Client: The target is DNA-directed RNA polymerase subunit F from the DPANN group: MEIIEKKPITLLEAKEILNKREKNEEKELSHMQSITLEFLRKKTSKLDIKKQKEIYEKLNKEVPELKENQIISILNTPPKDVDELDVIFSKERIILDKPKKEKIIKISSAMQ

The starting minibinder is: SEELKELIEFVKEAIEEVEEALKEGDYKSGNYAYVFREDDDAQVFLPKGSASKEAAEEVLSLHRQFLKELEEKLKEQ

The predicted pose of the binder on its target:
């Protein structure tokens, strides 16, 4: 077993990766991959990956202070208000004024 | 192998993060890493649960199941 890369990804990206592996006739999903895919199918948005990419790009453009991992956290758990957004940032070193936080909430609402 | 031991430690740390999130009610933070297997396929490693306590508990269950399977593989070496 080899760890090639560790990086944050969205839940929709994870679902797409496992769906592609499931369709590959030369490979089978492991037991853990199958359980993970079942979880992802039940718990992720019906939004397709192209729409998520558009939302990602808008967040990155409109709020350039955001780092990749912060945008991914927002996409995985779209905040409904400033309090929820502040929870997402609780372990992050980022300073945003209220208008920027409200902009994030508005843009990310498209994930719902 | 040493890589298997590293993965086991990573999973243990992820379990601790989900447990802390459940205790604090802070389960809406989502962040995770890819884990690649020897056969060149990504094995997705789910972050903390995101939308609800129920989802976070399911994520914790998945991580504990994965840890058990990894520990069994280590004993076979």
């Amino acid at each position: 077993m080899e760890i090639i890369e560790k990086k944050p990804i969205t839940l929709l990206e994870a679902k797409e990766i496992l769906n592609k592996r499931e369709k590959n006739e030369e490979k089978e999903l492991s037991h853990m991959q199958s359980i993970t895919l079942e979880f992802l199918r039940k718990k992720t948005s019906k939004l397709d990956i192209k729409k998520q990419k558009e939302i990602y790009e808008k967040l990155n453009k409109e709020v350039p202070e955001l780092k990749e991992n912060q945008i991914i956290s927002i996409l995985n758990t779209p905040p409904k208000d400033v309090d929820e957004l502040d929870v997402i940032f609780s372990k992050e070193r980022i300073i945003l004024d209220k208008p920027k936080k409200e902009k994030i909430i508005k843009i990310s609402s498209a994930m719902q | 192998s040493e890589e298997l031991k590293e993965l086991i430690e990573f999973v243990k740390e992820a379990i601790e993060e989900v447990e802390e999130a459940l205790k604090e009610g802070d389960y809406k933070s989502g962040n995770y890493a890819y884990v690649f297997r020897e056969d060149d396929d990504a094995q997705v490693f789910l972050p903390k649960g995101s939308a609800s306590k129920e989802a976070a508990e399911e994520v914790l269950s998945l991580h504990r199941q994965f840890l058990k399977e990894l520990e069994e593989k280590l004993k076979e070496q």

Where do they meet?

Consultant: The binder's second helix lies against the target's helical residues M32, I35 and F39, near K43. Its first strand and N-terminal end reach the target's M1 and K7. All structures and outcomes here are computed, with each change judged by how a model rates the interface, and nothing is measured.

Client: Take R37N/D41Q. Binder R37 grazes target E2, and D41 forms a salt bridge with target K27.

Consultant: It ranks lower than the starting design, which remains the incumbent. No reliable pose emerges. Both replacements remove a charge, and losing the K27 pairing may contribute.

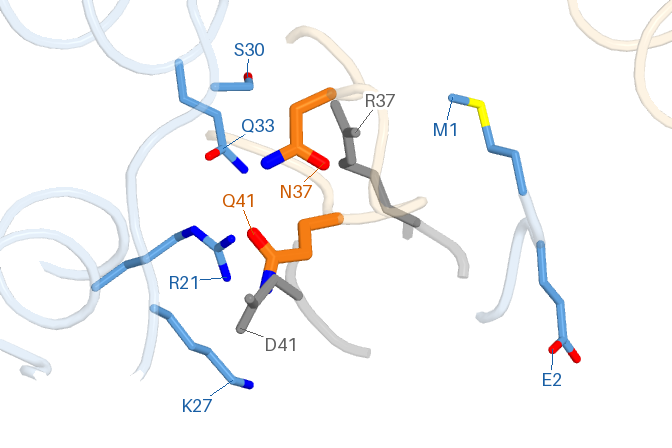
D41Q and R37N, overlaid on the earlier pose near target E2 and K27, with old side chains gray, new ones orange and the target blue. In every panel, a dashed line is a polar contact in that particular model; the text follows the consensus of the predictions, so the two can differ.

Client: What about E2M/Y34E/A42V/A55D? E2 has no stable partner, Y34 rests on target K7, and A42 and A55 skim target Q33 and F39.

Consultant: Predicted affinity increases, making this the incumbent. M2 meets target I3, V42 meets I17, and D55 pairs with K43, while E34 only brushes the strand around K7. Binder E20 loses its bridge to target K91. New hydrophobic contacts and a matched charge probably help, though the credit cannot be divided.

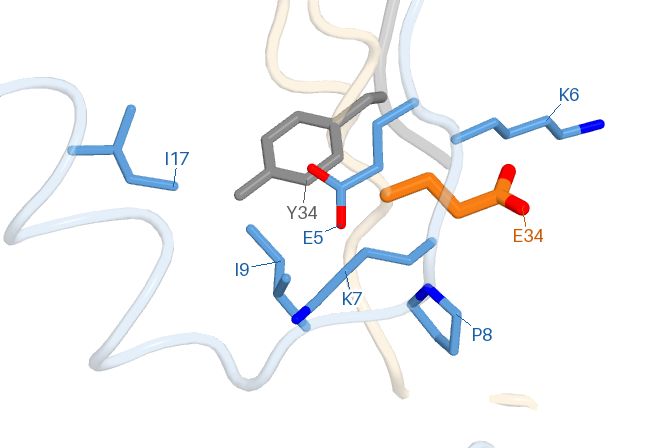
Y34E beside target K6, K7, P8 and I9.

Client: And A21R/L46K/A51V? L46 sits against target T36, F39 and L40. A51 is just within reach of target T77, and A21 contacts nothing consistently.

Consultant: This is a far poorer predicted binder, with no dependable placement. Putting a charged lysine into a largely hydrophobic patch is a plausible cause.

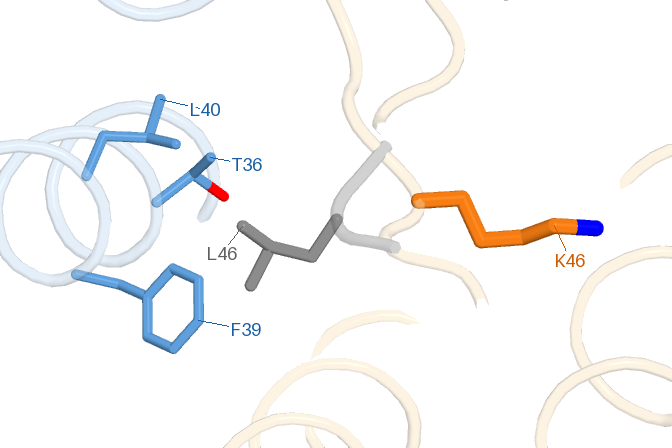
L46K among target T36, F39 and L40.

Client: Consider S29K/F36K/V42Y/D55G. S29 touches target K91, F36 covers I3 and K6, V42 contacts I17, and D55 bridges to K43.

Consultant: The predicted effect is negative and the pose uncertain. The new lysines could repel target lysines, tyrosine may crowd I17, and glycine gives up a salt bridge while favoring helix less.

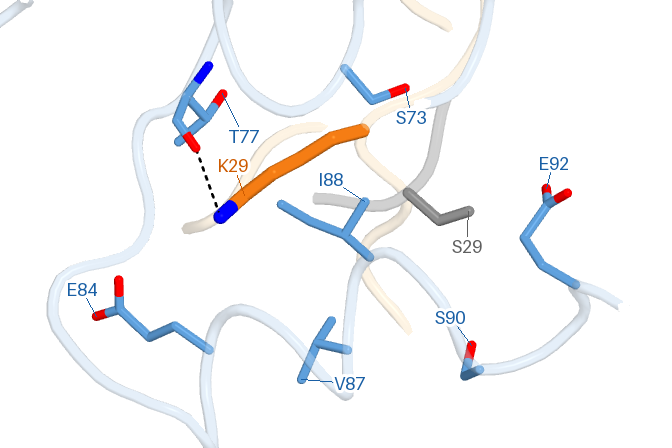
S29K with target S73, T77, E84, V87 and I88.

Client: How about D40Y/D55H/E69H? D40 has a backbone hydrogen bond with target K27, D55 pairs with K43, and E69 bonds to H31 and leans on M32.

Consultant: The variant ranks lower and cannot be placed with confidence. Removing three acids may weaken attraction to this lysine-rich surface.

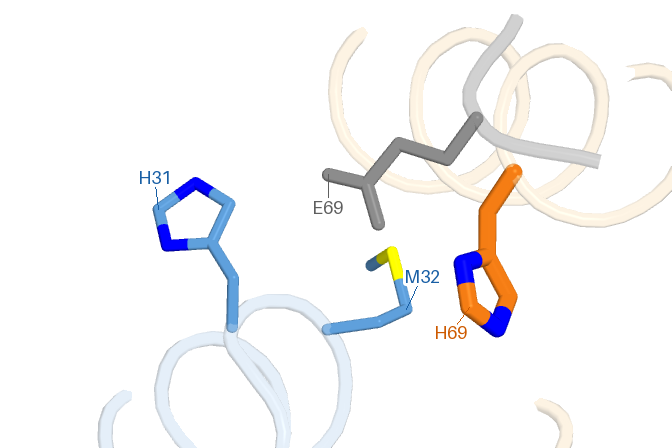
E69H next to target H31 and M32.

Client: What does E58K/L62K do? Both residues lie on target F39. E58 also bridges to target K42 and K43, and L62 touches I35.

Consultant: Predicted affinity decreases sharply, leaving no trustworthy pose. K58 would face like charges and K62 would bring charge into hydrophobic packing, so either could be responsible.

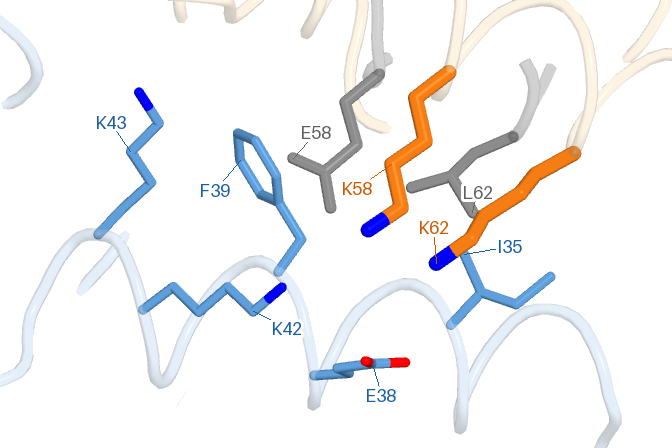
L62K and E58K facing target I35, F39, K42 and K43.

Client: Take Q43Y/V44I. Q43 hardly reaches target Q33, and V44 nestles against target A14 and L18.

Consultant: The pair ranks higher and becomes the incumbent. Y43 reaches target M1, and I44 adds I17 and T36 to its earlier partners, although binder V35 lets go of I17. The larger side chains likely fill the interface more completely.

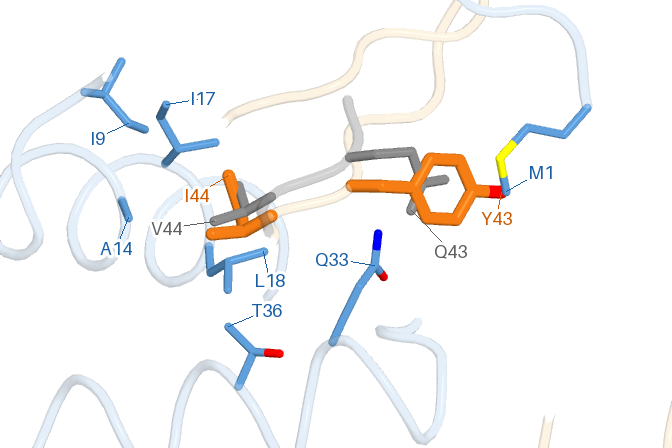
V44I and Q43Y with target M1, A14, I17, L18 and T36.

Client: And L46F, where leucine contacts target T36 and F39?

Consultant: It is a poorer predicted binder. The ring adds target L11 and L40, but binder D26 and N31 lose hydrogen bonds to target S90 and S73. Its bulk may shift the binder, costing more elsewhere than it gains locally.

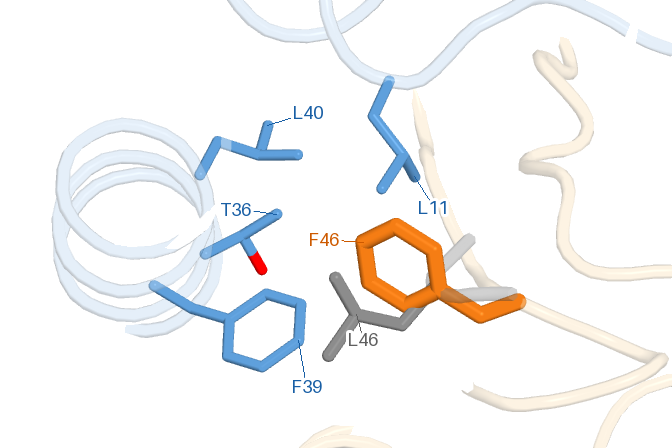
L46F amid target L11, T36, F39 and L40.

Client: What about E34F? The glutamate makes only glancing contact with target K6, K7 and P8.

Consultant: Predicted affinity decreases, even though F34 settles onto K6 and P8 and binder L46 gains target L40. The contacts don't explain this, but an acid may suit the neighboring lysines better than a ring.

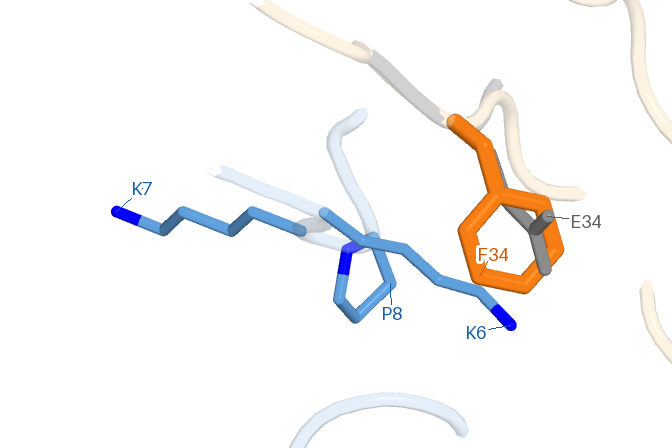
E34F alongside target K6, K7 and P8.

Client: Consider A51S/L62I. A51 grazes target T77, and L62 rests on target I35 and F39.

Consultant: The predicted effect is positive, so both replacements enter the incumbent. Each keeps the same partners. Elsewhere, binder V35, L46 and Q65 pick up target I17, L40 and I35 respectively, while K28 leaves target T77 and E38 leaves M1. A subtle repacking may account for the gain.

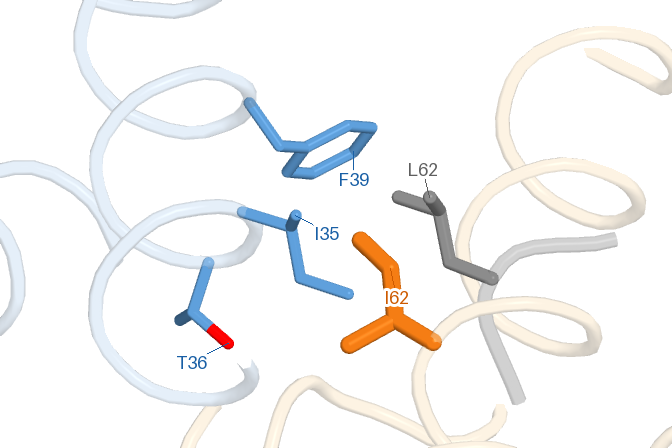
L62I against target I35, T36 and F39.

Client: How about S1G/E24K/Y32P? S1 hydrogen-bonds to target E2, E24 skims K91, and Y32 lies across P8, N69 and I72.

Consultant: This ranks higher and takes over as incumbent. G1 holds E2 through a backbone bond, K24 has no lasting contact, and P32 touches target P8, I72 and S73. Binder L4 gains a backbone bond with target M1, E17 bridges to K91 and K28 meets E84, while binder D26, S29 and N31 lose contacts. Flexible glycine and rigid proline may help the backbone settle, but neither is isolated.

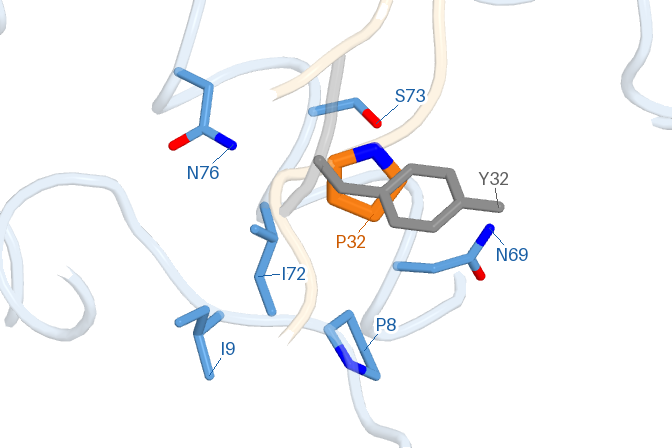
Y32P near target P8, N69, I72 and S73.

Client: And L4F/E34L/E69R? L4 grips target M1 by backbone and side chain, E34 rests on K7, and E69 bonds to S30 and the M32 backbone.

Consultant: Predicted affinity decreases steeply. F4 and R69 still touch M1 and M32 but lack those hydrogen bonds, and L34 moves to target P8. Binder V35 and V42 also leave target I17, and D41 loses its K27 bridge. Packing apparently cannot replace the lost polar contacts.

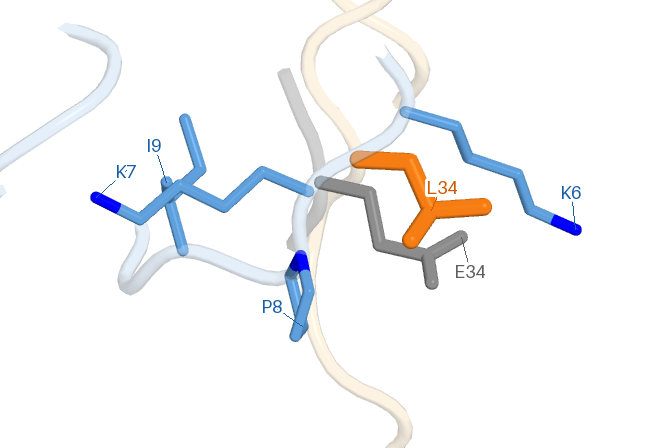
L34, from the E34L replacement, beside target K6, K7 and P8.

Client: Take F36L. The phenylalanine covers target I3 and K6.

Consultant: It is a better predicted binder and the new incumbent. Leucine keeps both partners, while binder F10 now reaches K6 and E34 forms a salt bridge with it. The smaller side chain may make room around that lysine, outweighing the contacts that binder E17, P32 and I44 lose with target K91, I72 and I17.

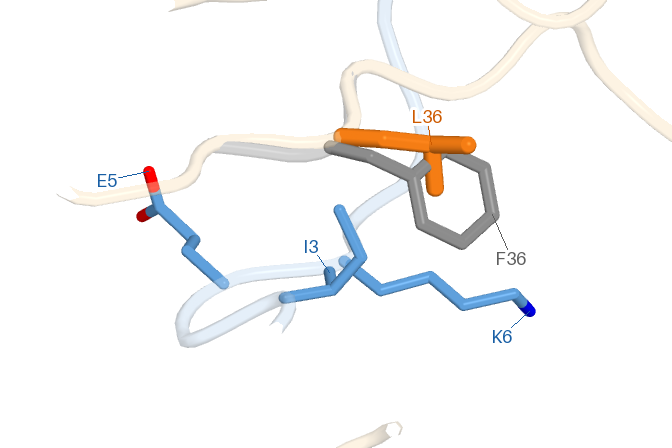
F36L with target I3, E5 and K6.

Client: What about E38A/D41W? E38 touches target M1, and D41 bridges to target R21 and K27 and hydrogen-bonds to Q33.

Consultant: The predicted effect is negative. Both new residues contact target M1 and I3, while binder Y43 and L70 lose M1. Tryptophan seems to trade a well-matched polar network for a surface that is already occupied.

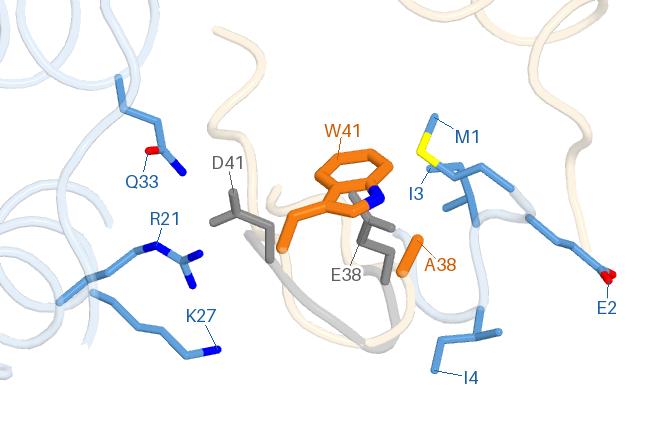
D41W and E38A with target M1, I3, R21, K27 and Q33.

Client: Consider V42N/E58L. V42 lies against target I17 and R21, with a backbone bond to Q33. E58 contacts target F39 and bridges to K42.

Consultant: It ranks much lower. N42 only brushes R21 and Q33, L58 keeps F39 without the bridge, and binder E69 loses bonds to target S30 and H31. Each replacement appears mismatched, being polar beside I17 or uncharged beside K42.

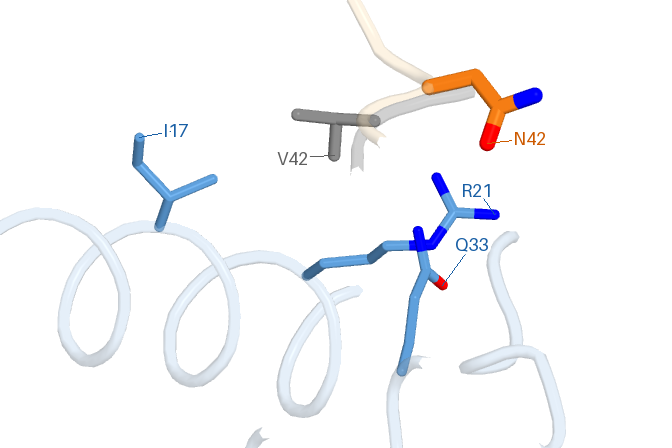
V42N near target I17, R21 and Q33.

Client: And L4V/L7A/E38K/E54K? L4, L7 and E38 surround target M1, L7 also touches I3, and E54 grazes target K42.

Consultant: The predicted effect is strongly negative. V4, A7 and K54 hold no consistent contacts, and K38 only skims target E2 and I4. Binder G1, E34 and D41 also lose links to target E2, K6 and K27. Shrinking the leucines probably loosens the hold on the target's N-terminus, and the charge reversals may add to that.

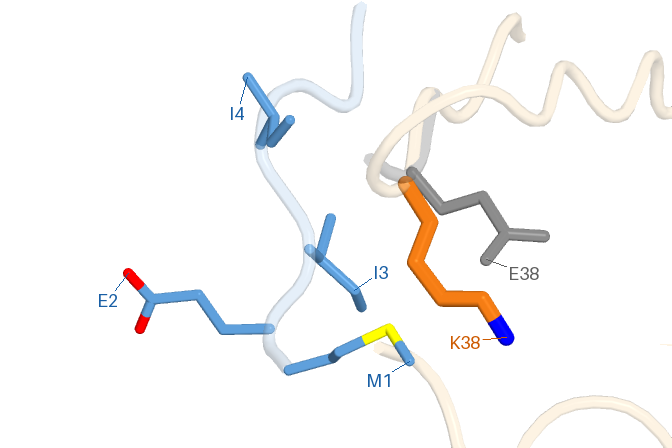
E38K by target M1, E2, I3 and I4.

Client: Which design ranks highest overall?

Consultant: The incumbent that gained F36L, which ranks far above the start and has a confidently predicted interface. It also carries E2M/Y34E/A42V/A55D, Q43Y/V44I, A51S/L62I and S1G/E24K/Y32P.

Its sequence is: GMELKELIEFVKEAIEEVEEALKKGDYKSGNPAEVLREDDDVYIFLPKGSSSKEDAEEVLSIHRQFLKELEEKLKEQ

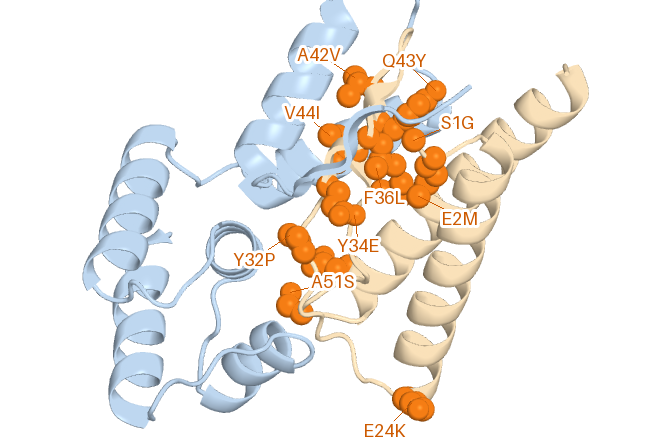
The final complex, with the target pale blue, the binder pale orange and side chains that differ from the start as orange spheres.

Client: What does this target want from a binder?

Consultant: The predictions favor hydrophobic side chains of the right size, bordered by acids, though many positions change only in combination. Binder M2, L4, L7, L36 and Y43 enclose the target's M1 and I3, while binder A33, V35 and R37 pair backbones with the target's N-terminal strand. Binder V42 and I44 cover the target's A14, I17 and L18, and binder L46 and I62 cover its T36 and F39.

Around these, binder E34 pairs with target K6, D41 with R21 and K27, D55 with K43, and E58 with K42, while binder E69 hydrogen-bonds to target S30 through M32.

The predictions disfavor removing those acids, putting lysine into the hydrophobic patches and trimming the leucines around target M1. At binder positions 36 and 46 they prefer leucine to phenylalanine, so a larger side chain is no guarantee of higher predicted affinity.